# A nanobody against a bacterial DUF1934 protein

The most distinctive residue of this site was a loop tyrosine, against which three side chains of the starting nanobody gathered. It belonged to the target, a bacterial DUF1934 domain-containing protein. All structures and outcomes here were computed, and none was measured.

Target sequence: MSQPSGQQVPVKLHVTTHIYNGKNKESIEWIGFGQYLEKDTSKYIKYEEIIEEGTIKTIIKITEKEGLILRSGAVKMRLPFLINKQKVGSYESPYGVFQLVTDTKRLALEVEQQATTGSLDILYDLKMQGSNNGTYHMTISFKEETE

Starting nanobody: EVQLQASGGGLVQAGGSLRLSCAASGRTSSIYAMAWFRQAPGKEREFVTAILWSSGNTSYTDSVKGRFTISRDNAKNTVYLEMNSLKPEDTAVYYCATSTPGRPWIGGIPLLPNYWGQGTQVTVSS

Co-folded model of the target and the binder:
Amino acid sequence: MSQPSGQQVPVKLHVTTHIYNGKNKESIEWIGFGQYLEKDTSKYIKYEEIIEEGTIKTIIKITEKEGLILRSGAVKMRLPFLINKQKVGSYESPYGVFQLVTDTKRLALEVEQQATTGSLDILYDLKMQGSNNGTYHMTISFKEETE
Amino acid sequence: EVQLQASGGGLVQAGGSLRLSCAASGRTSSIYAMAWFRQAPGKEREFVTAILWSSGNTSYTDSVKGRFTISRDNAKNTVYLEMNSLKPEDTAVYYCATSTPGRPWIGGIPLLPNYWGQGTQVTVSS
């Protein structure tokens, strides 16, 4: 029965998403601050983004073979991951609810036990409303903010 | 920084066809996808269709599948909506929309668009 339930560690985050669609590659990058925590068998990364429409809160939950990205606030989004399986998610906008389907190729989280430093790597194909929307490679590097 | 100009609306009898266009100007290098939304009187604005800019992949709301076709001309920064077999229920103001690349998007549909055209009225008489 281990610990430490509920203790959040402040981290600096570098989030990169590469989107491959045919010959095209696009990249989205975000650098900011958030929290890392472990609870039971799950590991969590949390952060917030501010956009014109308000605040988006992101919670990423990772277990051994599953992942879940939840976004709330200015948008509502549920994006589930299961290694080598398709999972159904959703995006809720003011203009309707959109079905998402992930087909997860890679899901790996490595954490240095002593320093709260790590990396998350998710590679998946995405469908939206039944149409292929490309291959997504999301990486998050994080390190404990000791200053 | 992106301006969208929608055109091509009008009055048509049920069963007829219309072609809408939406031209983008300004900082068009940031376009990921373009979409059409519509708003009928007394209703909320709803998604109709979208096209990914680079791949050409499309998506449609169920009520228009098989009747509407979205296409693009990247050289002109323009999308088109061909509407066939029109029904009175298709009566609405049609808006084109997109968003900038700096938003936290998933997929090619502009899920929280911040650039909108002024809309073009489509009226389908029975």

Numbering runs sequentially along each chain, without an antibody scheme. The tyrosine was target Tyr95, met by binder Phe37, Pro113 and Trp116. CDR3 lay across target Met77, Tyr91, Phe98, Leu126 and Met128, while CDR2 hydrogen-bonded to target Asn21, Asn24 and Ser131. Each round modified the incumbent, the best design so far.

## CDR3 beside target Glu53

Round 1 made L112Y, replacing a leucine that rested on target Glu53. Relative to the incumbent, predicted complex formation seemed unaffected, and leucine stayed. The tyrosine reached target Ile51, Glu53 and Pro94 and hydrogen-bonded to the Ala74 backbone. Contacts also shifted elsewhere, but the extra reach brought no evident benefit.

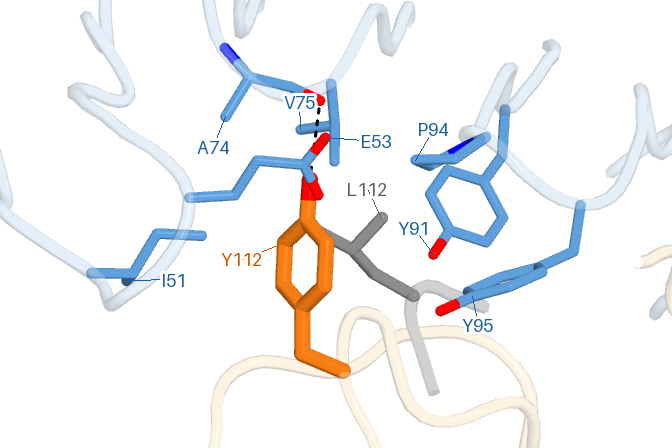
L112Y near target Ile51, Glu53 and Pro94, with the old side chain gray, the new one orange and target residues blue. These views use one predicted model apiece and draw its polar contacts as dashes; some don't hold up in repeat predictions, and the text doesn't count them.

## Backbone contacts of CDR2 and CDR3

Round 2 combined T58D/S59G in CDR2. The Thr58 backbone had hydrogen-bonded to target Ser131, while Ser59 grazed target Met128 and Ser131. The prediction flagged a possible affinity loss. No reliable pose emerged, and the two effects could not be separated.

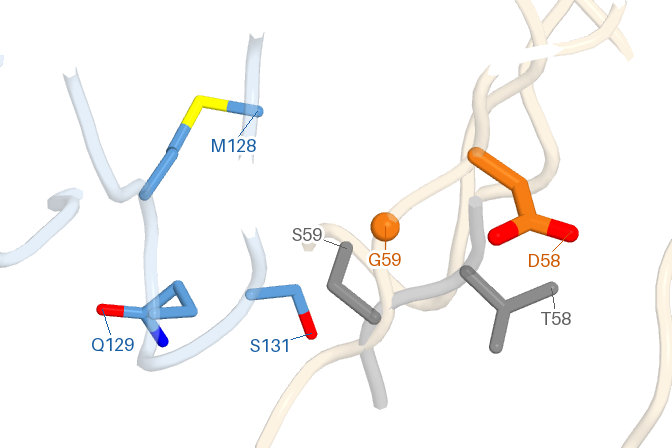
T58D/S59G with target Met128, Gln129 and Ser131.

Round 3 tried T58L alone, at the same backbone link to target Ser131, and modelled binding dropped. The complex was too uncertain to interpret, but threonine's branching close to the main chain may have helped shape CDR2.

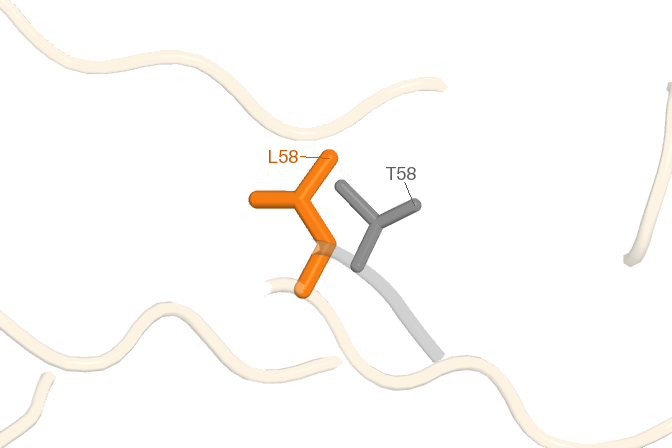
T58L, with no target residue near enough to draw.

Round 4 introduced G107P, where the CDR3 backbone had hydrogen-bonded to target Tyr136. Against the incumbent, it was predicted to disfavor complex formation. There was no dependable pose, although proline lacks an amide hydrogen and cannot adopt many of glycine's conformations, and either could have mattered.

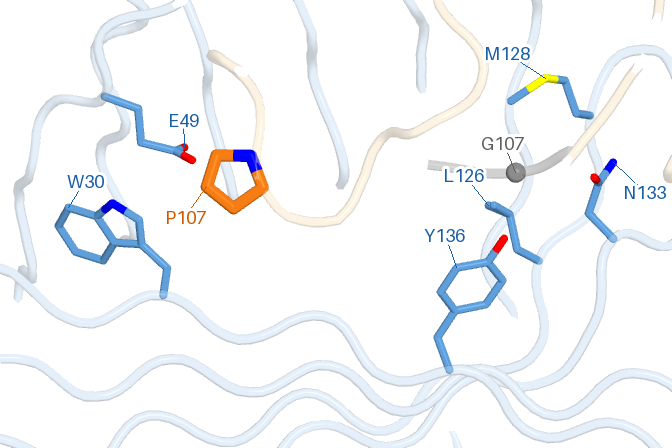
G107P laid onto the earlier pose, near target Met128, Asn133 and Tyr136.

Round 5 returned to the threonine bonded to target Ser131, with T58Y. This raised a computed flag for weaker affinity, and the binder's placement was unresolved. Aliphatic and aromatic replacements had now both fallen short, consistent with a structural role for threonine.

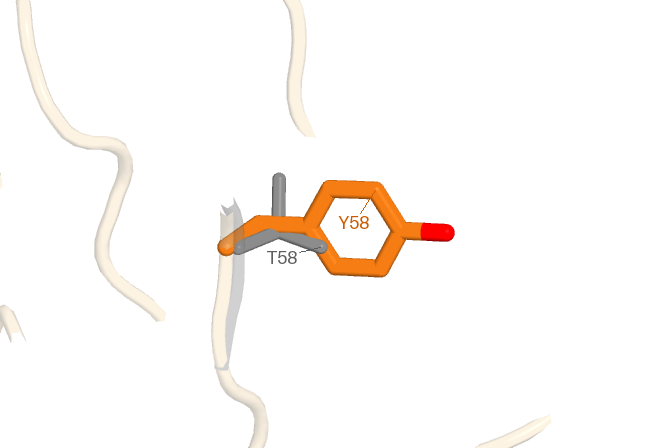
T58Y laid onto the earlier pose, with no target residue within drawing distance.

Round 6 tried G107D/G108S, changing the glycine bonded to target Tyr136 and its neighbor, which brushed target Asn133 and Tyr136. Binding fell in the model, without a trustworthy pose. Position 107 may have had little room for a side chain, especially a charged one near hydrophobic surface, but neither substitution was tested alone.

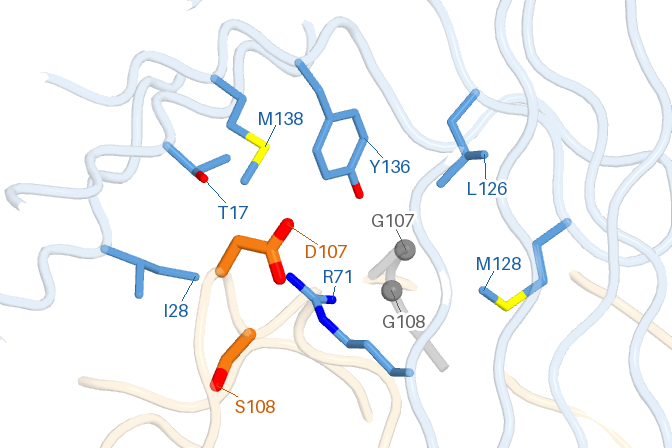
G107D/G108S laid onto the earlier pose, near target Arg71, Leu126, Met128 and Tyr136.

Round 7 made P101I at a CDR3 proline that only skimmed target Ile28. Complex formation was predicted to be less favorable than for the incumbent. With no settled pose, contacts could not explain the result.

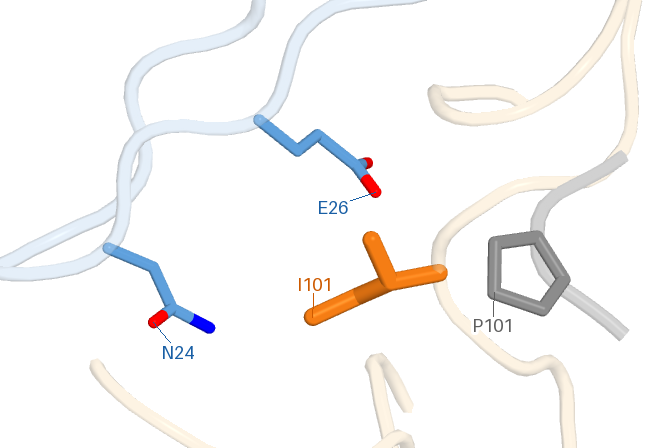
P101I with target Asn24 and Glu26.

## The surface around target Met128

Round 8 isolated S59G, removing the serine's light touch on target Met128 and Ser131. The calculation flagged a possible loss of affinity and left the pose uncertain. Glycine may have loosened CDR2 or taken away what little contact there was. The loss in round 2 therefore need not have come from aspartate.

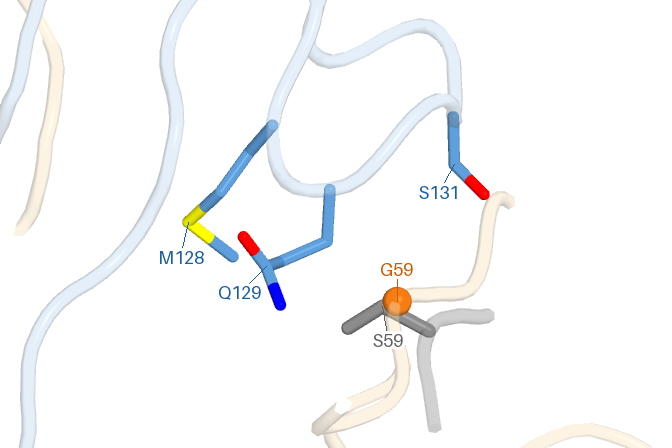
S59G with target Met128, Gln129 and Ser131.

Round 9 tried L111Q at a CDR3 leucine that lay against target Tyr91 and Met128, its backbone bonded to that tyrosine. Predicted binding declined, and no convincing pose appeared. A polar amide was probably a poor partner for those aromatic and sulfur-containing side chains.

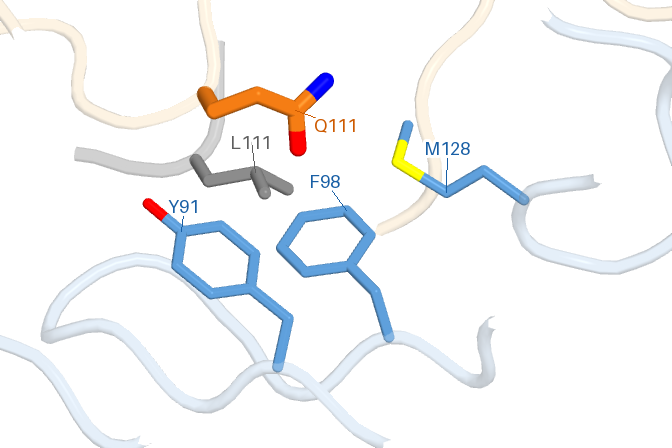
L111Q with target Tyr91, Phe98 and Met128.

Round 10 made S59F, again at the serine that scarcely reached target Met128 and Ser131. Relative to the incumbent, it was predicted to favor complex formation strongly, and it became the new incumbent. The ring covered target Met128, Ser131, Asn132 and Asn133, while binder Phe47 gained a backbone-to-backbone hydrogen bond with target Tyr95. Phenylalanine probably filled space that serine had left open, and methionine is a good partner for an aromatic ring.

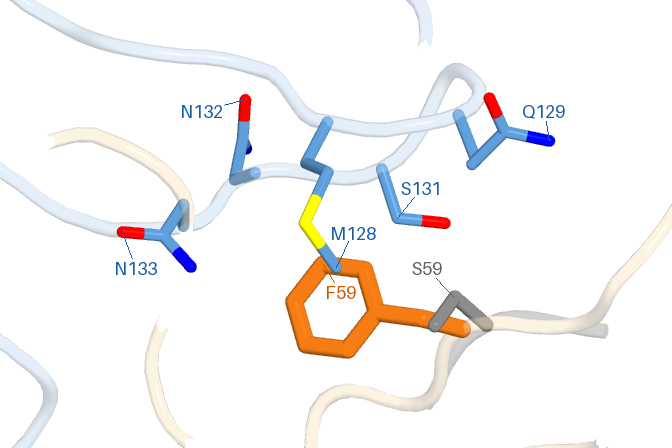
S59F with target Met128, Ser131, Asn132 and Asn133.

Round 11 exchanged that ring and its spread of contacts through F59L. A possible affinity loss was predicted, so phenylalanine stayed. Leucine touched target Met128 and Gln129 but gave up Ser131 through Asn133, suggesting that a broad, flat shape mattered beyond hydrophobicity.

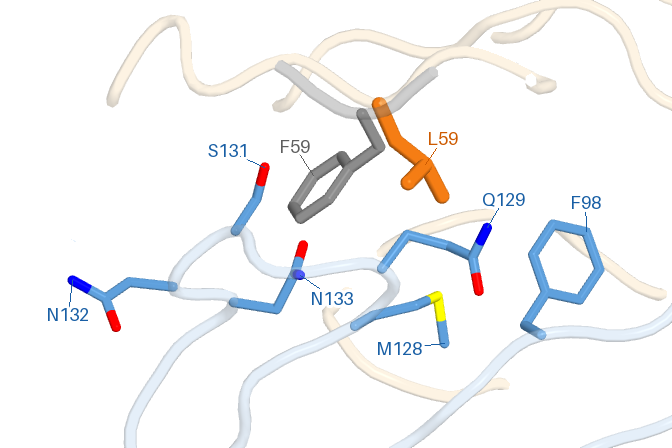
F59L with target Met128, Gln129 and Ser131 through Asn133.

## CDR3 between target Glu26 and Glu53

Round 12 tried G102W at a glycine in glancing contact with target Glu26, and modelled binding weakened. The indole found target Ile19, while binder Pro104 traded target Ile51 for Ile28. The added bulk may have displaced the loop.

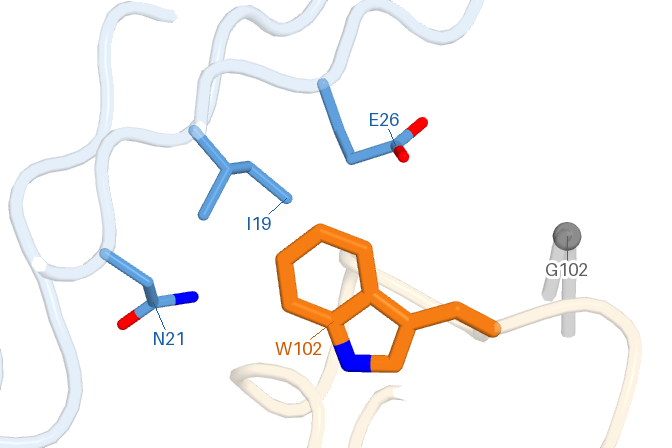
G102W near target Ile19, Asn21 and Glu26, with the old binder laid onto the new pose.

Round 13 made R103Y at an arginine then salt-bridged to target Glu52 and Glu53. Computed complex formation was far less favorable than for the incumbent. Tyrosine leaned on target Ile51 and hydrogen-bonded to Glu53, and binder Phe47 lost its backbone bond to target Tyr95. A neutral hydroxyl apparently could not replace a positive charge beside two carboxylates.

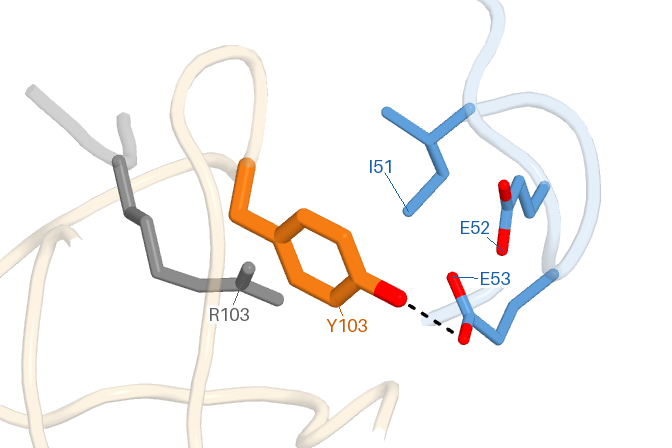
R103Y with target Ile51, Glu52 and Glu53.

Round 14 paired P101G/G108A, at residues that in the incumbent just reached target Glu26 and Tyr91, respectively. The prediction flagged a large possible affinity gain, and both were carried forward alongside S59F. Gly101 remained marginal, whereas Ala108 met target Ile19 and made a backbone hydrogen bond to target Asn133. Binder Ser55, Ile106 and Ile109 also gained packing against target Asn21, Ile51 and Phe98, respectively. The added methyl, a freer loop or both could have been responsible.

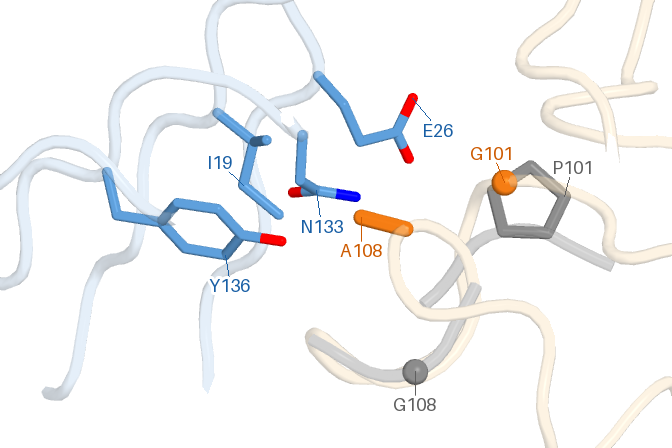
P101G/G108A near target Ile19, Glu26 and Asn133, with the old binder laid onto the new pose.

## Packing from target Tyr95 to Met128

Round 15 tried L112A, shortening a leucine now seated on target Glu53, Ser93 and Tyr95. Binding fell sharply in the model. Alanine hardly reached target Tyr91, binder Ile106 lost target Ile51, and binder Ile109 lost target Phe98 and Met128. Since tyrosine had been tolerated earlier, bulk here probably helped seat the surrounding loop.

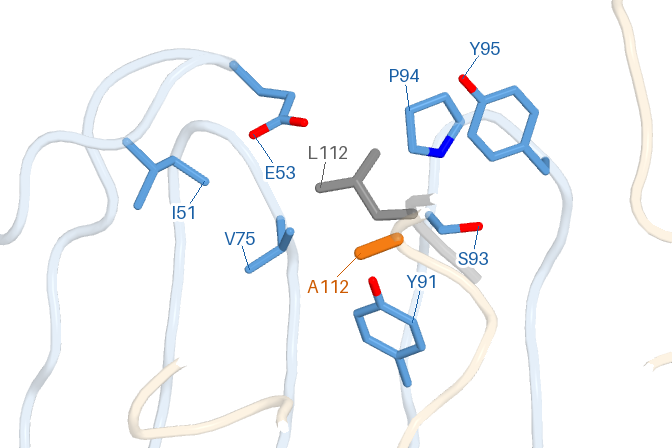
L112A with target Glu53, Tyr91, Ser93 and Tyr95.

Round 16 made the reversion F59S, removing the ring from target Met128 and Ser131 through Asn133. Compared with the incumbent, it was predicted to disfavor the complex heavily. No reliable pose remained, suggesting that the CDR3 substitutions had not made the ring dispensable.

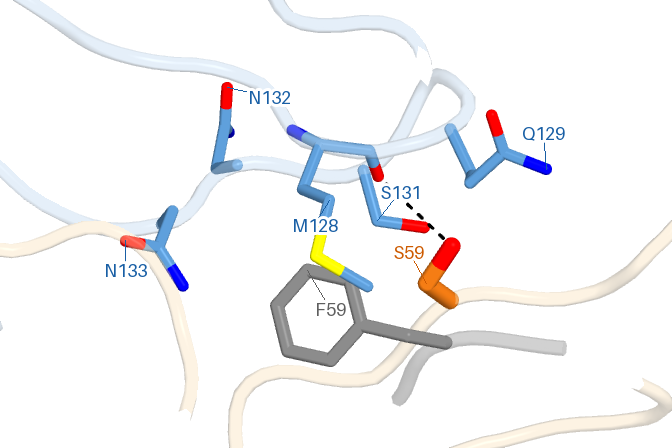
F59S with target Met128, Ser131, Asn132 and Asn133.

Round 17 combined I109V/P110G. Both original residues contacted target Phe98 and Met128, and the isoleucine also touched target Tyr91. The pair was flagged for a predicted affinity loss. Valine kept only faint contacts, glycine had no persistent one, and binder Ala108 let go of target Ile19 and Asn133. Reduced hydrophobic bulk or a slacker backbone might explain this, but neither substitution was isolated.

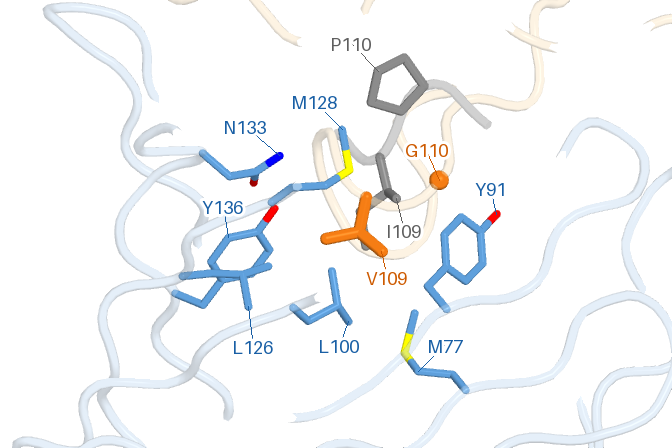
I109V/P110G with target Tyr91, Met128, Asn133 and Tyr136.

## CDR3 near target Ile51

Round 18 tried P104G at a proline resting on target Ile51. Modelled binding rose, and the substitution was kept. The backbones of binder Gly104 and Arg103 now hydrogen-bonded to target Glu26, which lost its packing with binder Tyr32, while binder Ser54 settled against target Asn21. Glycine supplies the amide hydrogen that proline lacks, and its flexibility probably let the loop turn toward the carboxylate.

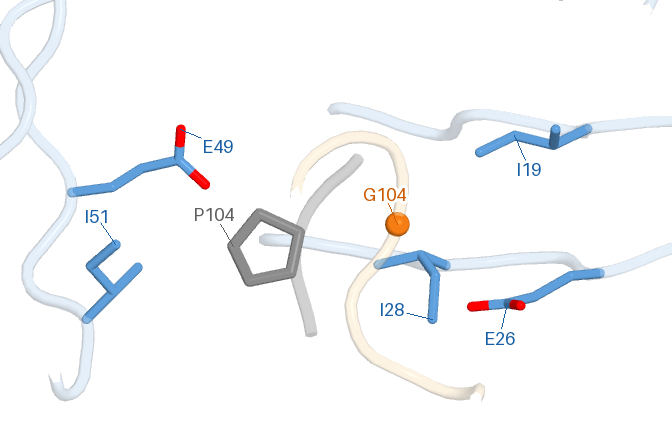
P104G with target Glu26, Ile28 and Ile51.

## The whole interface

The best design carried S59F/P101G/P104G/G108A and was predicted to bind far better than the starting nanobody.

Final sequence: EVQLQASGGGLVQAGGSLRLSCAASGRTSSIYAMAWFRQAPGKEREFVTAILWSSGNTFYTDSVKGRFTISRDNAKNTVYLEMNSLKPEDTAVYYCATSTGGRGWIGAIPLLPNYWGQGTQVTVSS

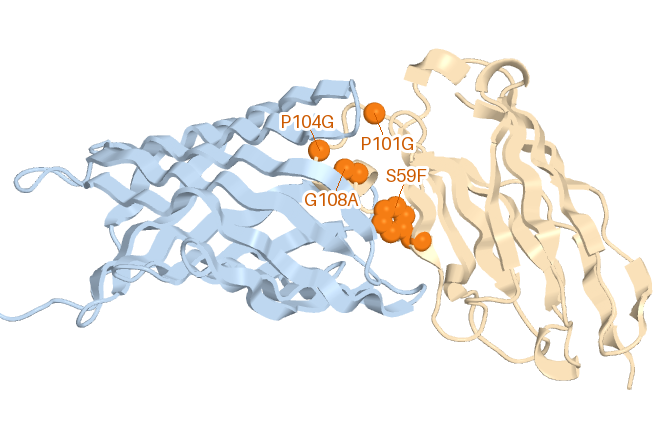
The final complex, with the target pale blue, the binder pale orange and side chains that differ from the start as orange spheres.

The predictions favored an aromatic ring at binder position 59, over target Met128 and Ser131 through Asn133, and a positive charge at binder position 103, beside target Glu53. They favored hydrophobic bulk at binder Ile109 and Leu111, against target Tyr91 and Phe98, and a substantial side chain at binder position 112. Binder Phe37, Pro113 and Trp116 still surrounded target Tyr95, though they were never varied.

Within CDR3, the predictions preferred glycines at 102 and 104, whose backbones met target Glu26, along with Gly107 and the pairing of Gly101 with Ala108. They disfavored replacing binder Thr58, shrinking 59 or 112, trimming 109 and 110 together, making 111 polar, exchanging Arg103 for tyrosine, or placing bulky side chains at 101 or 102.